Engineer: The target is an ASCH domain-containing protein from Bacillota: MKLWDAPFNSIKNGSKTIEMRLNDEKRSTIKVNDVIVFTNISTGDKIKTKVDNLYKYKTFEELYNNHDKISIGYKIDETASFEDMYNYYSKEDIDKYGVVGIEVRVI

The starting binder is a nanobody, numbered sequentially along its chain: QLQLVESGGGLVQAGGSMRLSCAASGSSSSYYMGWHRQAPGKQRELVAAISGTTTYYDDSVKGRFTISRDNTKNTVYLQMNSLKVEDTAVYYCARFNVAANMWAYWGQGTQVTVSS

Backbone model:
């Protein structure tokens, strides 16, 4: 998976442990114990991670209600709002696919 | 709630220099901060970004613009040198929201006008 520098470094340092995606055809094949390699788009650096858990929900609201804001990538001084995800994903796609929280750990 | 306030814009002749400031209401030192611009009739585009000591510049401004941060003032700067008419735009400061994978917490913007 390719990430911008900021989300890449948050996973690398362990502050973000849950990657949020639509549970589309590509993500629906991910299994617990899979290895996901993240690539920093700007540097080409790579990190290996292991999938510890998969959390499936109908909406980002449900995901946000069940996970700590730090683990999904917010900072302590940010207000977490599931509505932030509508700037990235359409309601139509969310309704079609649902959402998945992919819990990862650097190995 | 984080608030970002841009300042320092105005009118400048081509070839001139200008420094923009982005004051944050809270700590910005551990965040990916960016300057964006929107010229009339164009989409907003990322101009420069900074995280820690790592910087990014759009090719159109590389070598002319410098992004920097003063953590004691919670302020991000954009030093713009050798300004061109095509640099005319509203300049916005924003912070990257890692959870949402998007730029957020936009300021109101500051107008930069470069005259020939």
């Amino acid at each position: 998976m390719k990430l911008w520098d900021a989300p890449f470094n948050s996973i690398k340092n362990g502050s973000k442990t849950i990657e949020m995606r639509l549970n589309d055809e590509k993500r629906s094949t991910i299994k617990v114990n899979d290895v996901i390699v993240f690539t920093n788009i700007s540097t080409g650096d790579k990190i290996k991670t292991k999938v510890d858990n998969l959390y499936k929900y109908k909406t980002f609201e449900e995901l946000y209600n069940n996970h700590d804001k730090i683990s999904i990538g917010y900072k302590i001084d940010e207000t977490a709002s599931f509505e932030d995800m509508y700037n990235y994903y359409s309601k139509e796609d969310i309704d079609k696919y649902g959402v998945v929280g992919i819990e990862v750990r650097v190995i | 709630q984080l608030q970002l306030v841009e300042s320092g814009g105005g009118l400048v002749q081509a070839g001139g220099s200008m420094r923009l400031s982005c004051a944050a209401s809270g700590s910005s030192s551990s965040y990916y901060m960016g300057w964006h611009r929107q010229a009339p009739g164009k989409q907003r585009e990322l101009v420069a970004a900074i995280s820690g000591t790592t910087t990014y510049y759009d090719d159109s401004v590389k070598g002319r613009f410098t992004i920097s941060r003063d953590n004691t003032k919670n302020t991000v700067y954009l030093q713009m040198n050798s300004l061109k008419v095509e640099d005319t735009a509203v300049y916005y400061c924003a912070r990257f929201n890692v959870a949402a994978n998007m730029w957020a917490y936009w300021g109101q913007g500051t107008q930069v006008t470069v005259s020939s």

How does it sit?

Analyst: All structures and binding changes here are computed, not measured. CDR3 supplies most of the interface. Its Phe96 and Val98 cover the target's helical Ala6 and Pro7, Arg95 forms salt bridges with target Asp77 and Glu78, and Asn101 hydrogen-bonds to target Tyr88. From CDR1, Tyr31 reaches target Lys75 and Asp77, while Tyr32 rests against target Asp5 and Ala6.

Engineer: What does F96L in CDR3 do?

Analyst: The predicted effect is neutral, so the start remains the current lead. Leucine keeps target Pro7 but trades Ala6 for Trp4, and binder Ser51 gains a hydrogen bond to target Asp5. The aromatic ring seems dispensable.

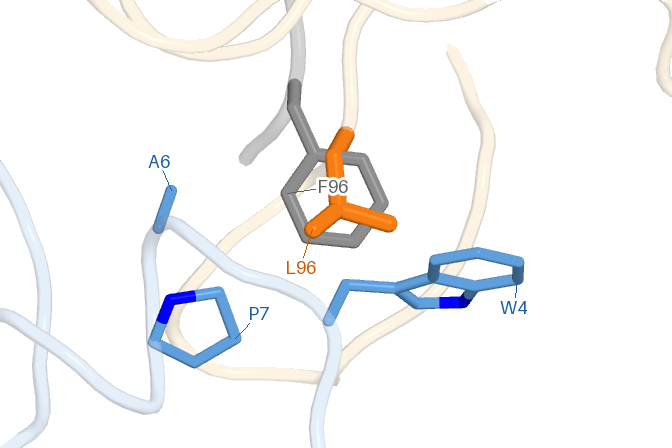
F96L, with the old side chain gray, the new one orange, and target Trp4, Ala6 and Pro7 blue. Dashes in these pictures mark polar contacts in a single prediction; some don't hold up in repeat predictions, and the text doesn't count them.

Engineer: And V98I with Y105M, both in CDR3?

Analyst: That variant is inferior by the score and cannot be placed reliably. Methionine cannot reproduce binder Tyr105's hydrogen bond to target Glu78, and isoleucine may crowd target Ala6 and Pro7. Either substitution could be responsible.

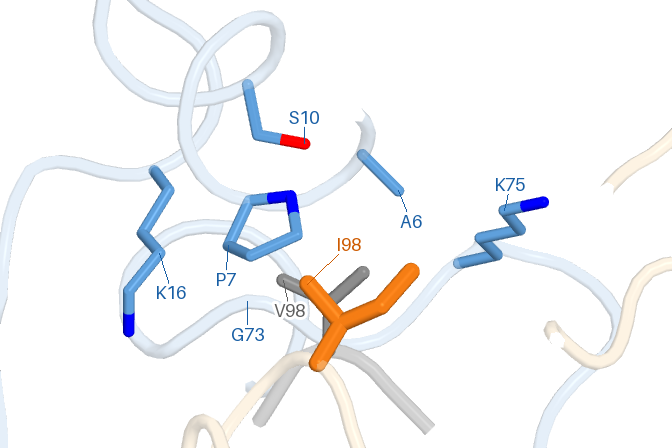
V98I near target Ala6, Pro7 and Ser10.

Engineer: What about F96L together with A104G in CDR3?

Analyst: It is far superior by the score and becomes the current lead. Binder Ala104 has no steady contact, and its replacement only grazes target Tyr88. Leu96 again meets target Trp4 and Pro7, Ser51 engages target Asp5, and Asn101 gains contact with target Pro7. Since F96L alone is neutral, A104G makes the difference, at least alongside leucine. Glycine's flexibility may let the loop settle differently.

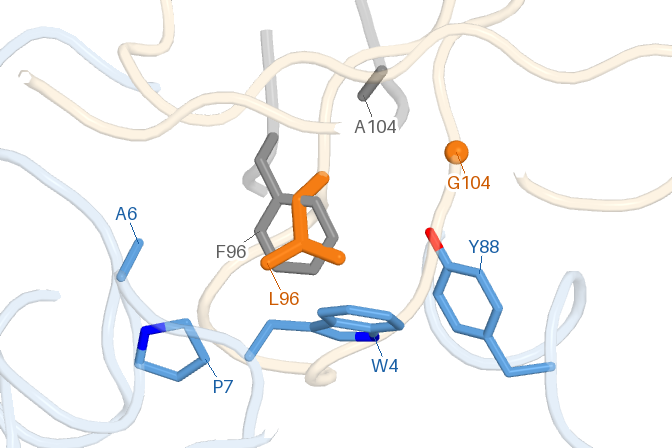
F96L and A104G with target Trp4, Ala6, Pro7 and Tyr88.

Engineer: How does W103D in CDR3 fare?

Analyst: The predicted effect is strongly negative. In the current lead, binder Trp103 lies against target Trp4, whereas the variant has no dependable pose. A small, charged aspartate is probably a poor replacement for that broad aromatic surface.

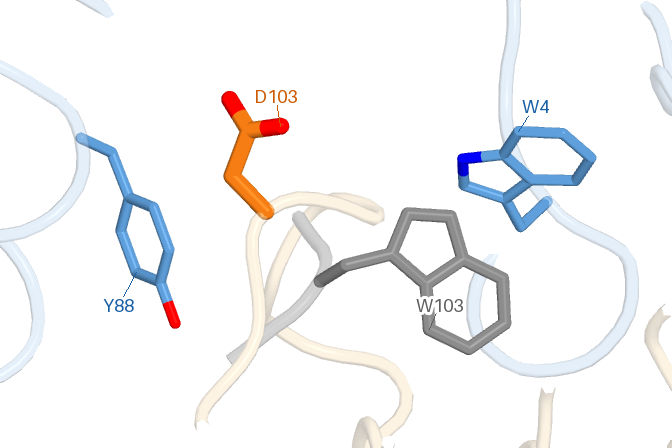
W103D laid onto the earlier design's pose, with target Trp4 and Tyr88.

Engineer: Suppose S51A in CDR2 accompanies N101R in CDR3?

Analyst: The pair is far inferior by the score, and its placement is uncertain. In the current lead, Asn101 hydrogen-bonds to the backbone of target Lys2 and Trp4 and nestles against Leu3 and Pro7. Arginine may be too long for that arrangement, while alanine removes the hydroxyl that bonds to target Asp5. Their effects cannot be separated.

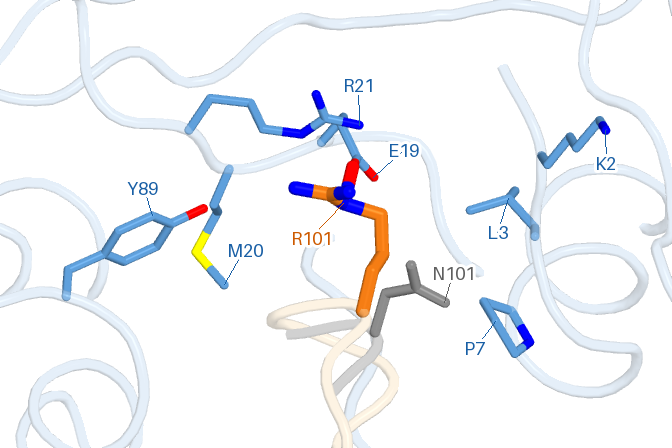
N101R among target Lys2, Leu3, Pro7 and Arg21.

Engineer: And N101R with Y32G in CDR1?

Analyst: This also has a large negative predicted effect, with no trustworthy pose. Binder Tyr32 covers target Trp4, Asp5 and Ala6 and hydrogen-bonds to Ser42. Glycine discards that side chain, but the asparagine's bonds to the target backbone go too, so neither substitution takes sole blame.

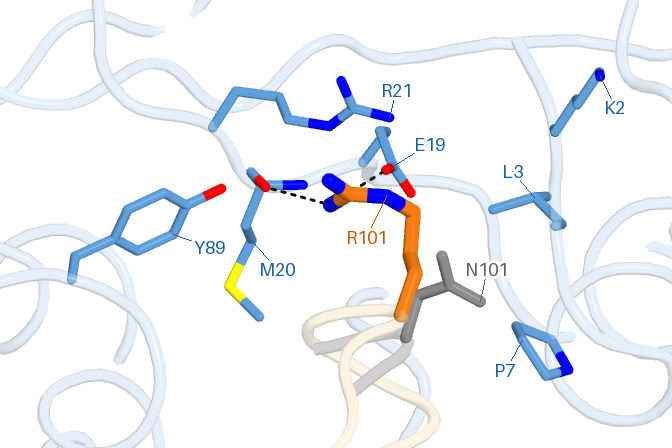
N101R with target Lys2, Leu3, Glu19 and Met20.

Engineer: What happens with N101W and M102L, neighbours in CDR3?

Analyst: The variant is far inferior by the score and lacks a reliable placement. Tryptophan probably cannot fit where asparagine's compact amide meets the target backbone. Branched leucine might also disturb the contact that binder Met102 makes with target Tyr88.

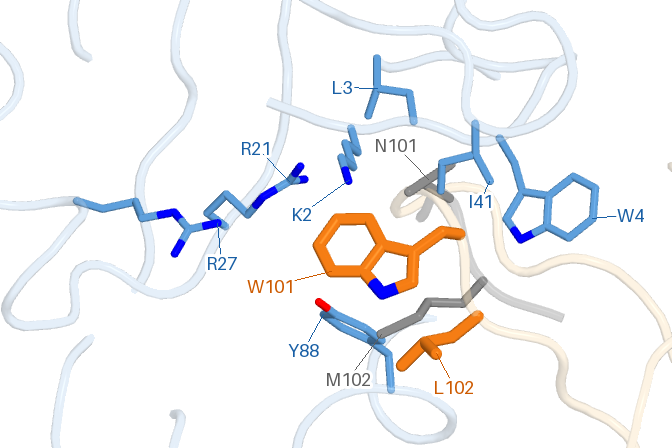
N101W and M102L beside target Lys2, Leu3, Trp4 and Tyr88.

Engineer: How about S28I in CDR1 with M102K?

Analyst: They leave the score about level and are not kept. Binder position 28 makes no lasting contact either way. Lysine leans on target Tyr88 as methionine does, plausibly through its hydrocarbon stem. Binder Asn97 gains a hydrogen bond to that tyrosine, while Ser51 loses its packing against target Asp5.

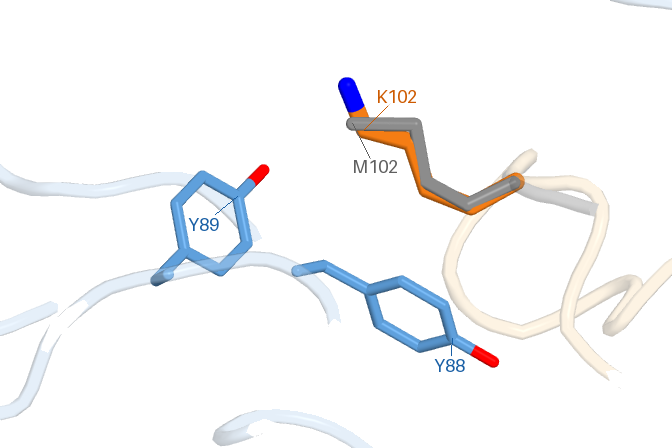
M102K next to target Tyr88 and Tyr89.

Engineer: And S28I with M102R?

Analyst: The predicted effect is again neutral, and the current lead stands. Binder Ile28 still has no steady partner. Arginine preserves the contact with target Tyr88 and adds a hydrogen bond to Tyr89, so an extra bond need not improve a design.

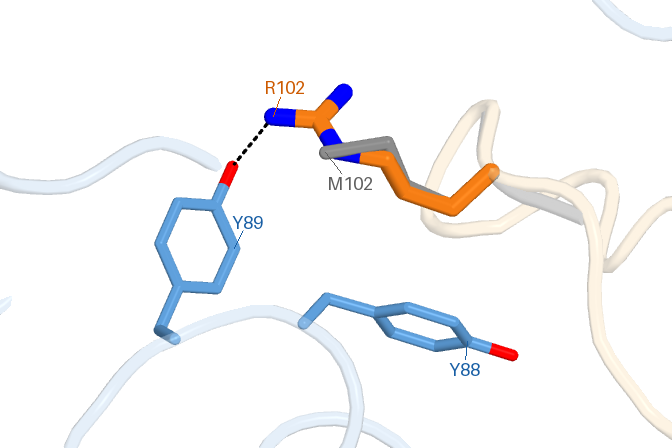
M102R next to target Tyr88 and Tyr89.

Engineer: What does N101G do alone?

Analyst: It is far inferior by the score. The hydrogen bonds to the backbone of target Lys2 and Trp4 disappear, and glycine merely brushes Trp4 and Pro7. A new backbone hydrogen bond from binder Met102 to target Tyr88 does not compensate. This isolates Asn101 as important and suggests that losing its amide also hurts the paired variants.

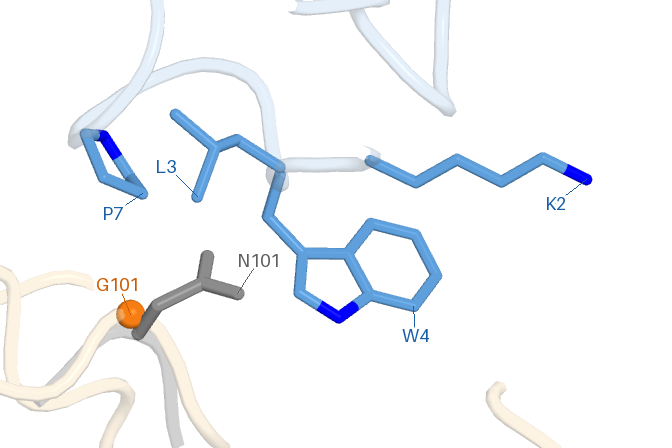
N101G with target Lys2, Leu3, Trp4 and Pro7.

Engineer: What about Y32E in CDR1?

Analyst: The predicted effect is strongly positive, and Y32E joins F96L and A104G in the current lead. Glutamate gives up tyrosine's contacts with target Trp4 and Ser42, stays against Asp5, and hydrogen-bonds to the backbone of Asp5 and Ala6. Those residues begin a helix, where exposed backbone NH groups suit a carboxylate. Such capping may explain the gain despite the acidic neighbour.

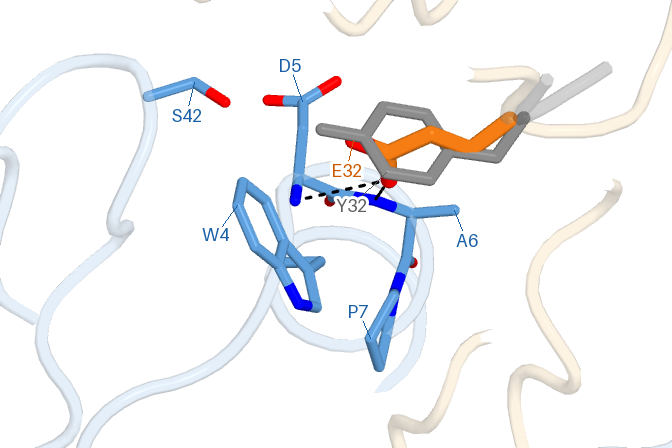
Y32E beside target Trp4, Asp5, Ala6 and Ser42.

Engineer: How do Y56F in CDR2 and W103S in CDR3 compare with that?

Analyst: Together they are far inferior by the score, leaving the pose unresolved. Binder Tyr56 touches target Trp4, Ile41 and Ser42, and binder Trp103 shares Trp4. Phenylalanine removes only a hydroxyl, whereas serine removes a whole ring system. Given W103D, the lost tryptophan is the likelier cause, though this pair cannot prove it.

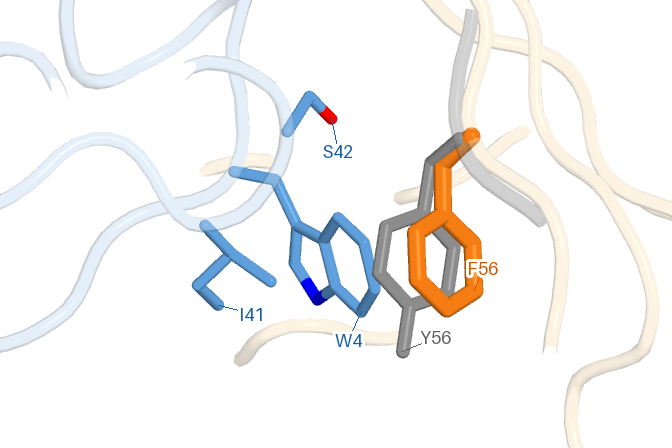
Y56F laid onto the earlier design's pose, with target Trp4, Ile41 and Ser42.

Engineer: And N97L with M102R, both in CDR3?

Analyst: The variant is roughly equal by the score and is not carried forward. Binder Asn97 touches target Tyr88, and leucine extends that to Tyr74 and Asp84. Arginine retains methionine's contact with target Tyr88. Elsewhere, binder Ser30 picks up target Lys75 while Ala99 loses target Gly73. The contacts do not explain why broader packing brings no benefit.

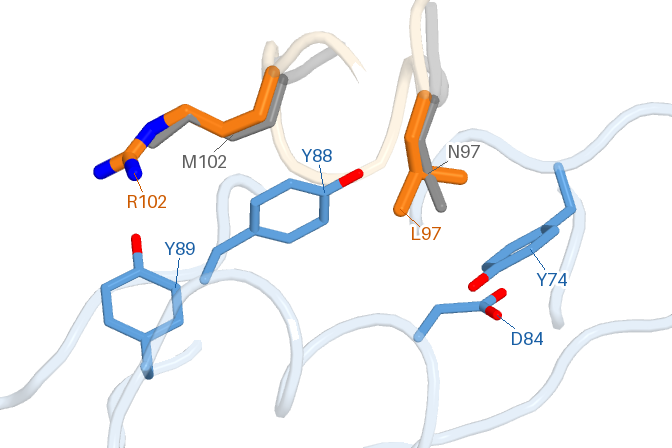
N97L and M102R with target Tyr74, Asp84, Tyr88 and Tyr89.

Engineer: What comes of V98Y in CDR3?

Analyst: Its predicted effect is negative. Tyrosine keeps valine's contacts with target Ala6 and Pro7 and adds Lys75, so lost contacts are not the explanation. A compact side chain may simply fit better against the helix, consistent with the variant containing V98I.

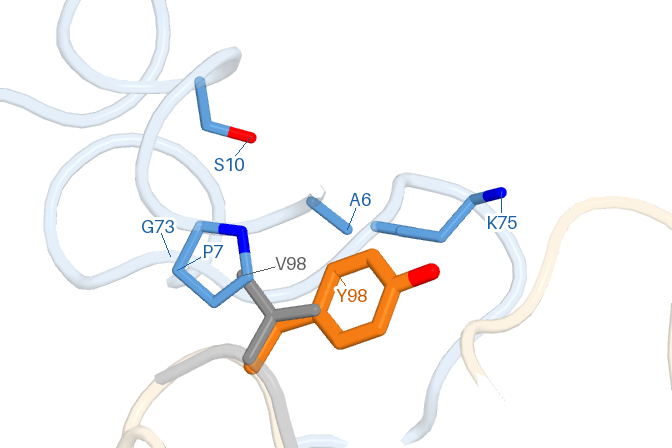
V98Y near target Ala6, Pro7 and Lys75.

Engineer: And Y56W in CDR2?

Analyst: The predicted effect is negligible, so tyrosine stays. Both rings lie against target Trp4, Ile41 and Ser42, suggesting that this patch accepts a larger aromatic without rewarding it.

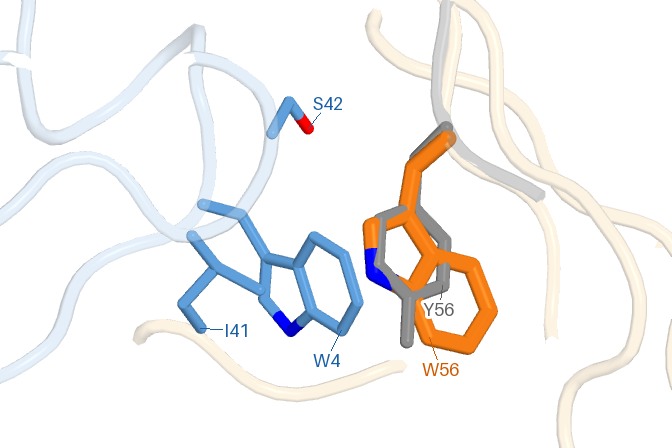
Y56W with target Trp4, Ile41 and Ser42.

Engineer: How does L96Y in CDR3 fare?

Analyst: It is far inferior by the score. Leucine sits against target Trp4 and Pro7, while tyrosine yields no credible pose. Phenylalanine matches leucine in the starting design, so the trouble may be the hydroxyl in a nonpolar spot, or less room for a ring in the current lead.

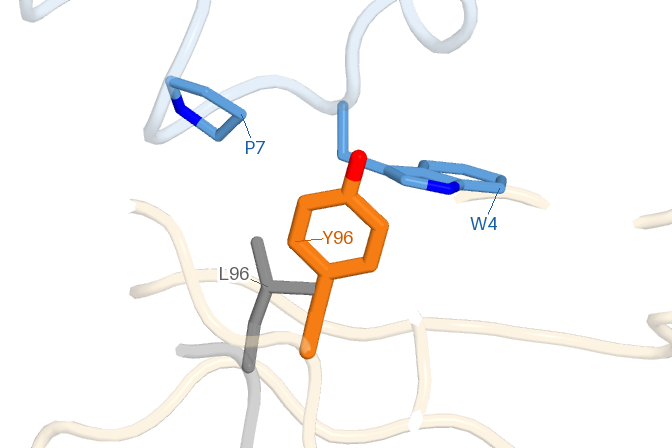
L96Y beside target Trp4 and Pro7.

Engineer: Which design ranks highest overall?

Analyst: The one carrying Y32E, F96L and A104G. It is far superior to the start by the score, and its interface is confidently predicted. Its sequence is: QLQLVESGGGLVQAGGSMRLSCAASGSSSSYEMGWHRQAPGKQRELVAAISGTTTYYDDSVKGRFTISRDNTKNTVYLQMNSLKVEDTAVYYCARLNVAANMWGYWGQGTQVTVSS

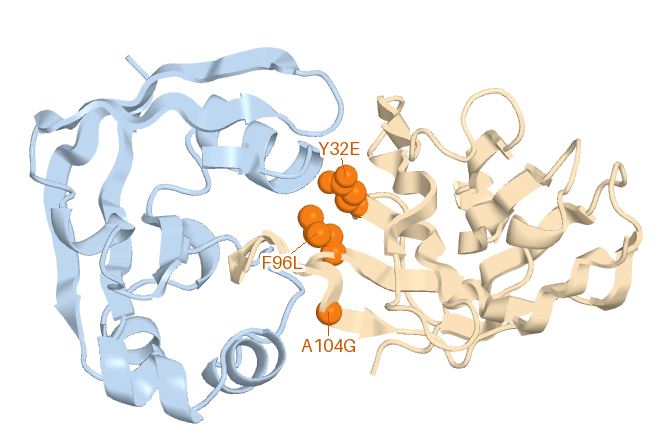
The final complex, with the target pale blue, the binder pale orange, and Y32E, F96L and A104G as orange spheres.

Engineer: So what does this target want from a binder?

Analyst: The predictions favor a close fit around target Lys2 through Pro7. On the binder, that means Glu32 and Asn101 for hydrogen bonds to the target backbone, modest hydrophobic side chains at 96 and 98, and aromatics at 56 and 103 against target Trp4. They also favor glycine at 104 alongside Leu96, perhaps for loop shape. Binder positions 28, 97 and 102 appear more tolerant, with methionine, lysine or arginine at 102 all resting on target Tyr88. They argue against tyrosine at 96 or 98, a small polar residue at 103, and giving up Asn101.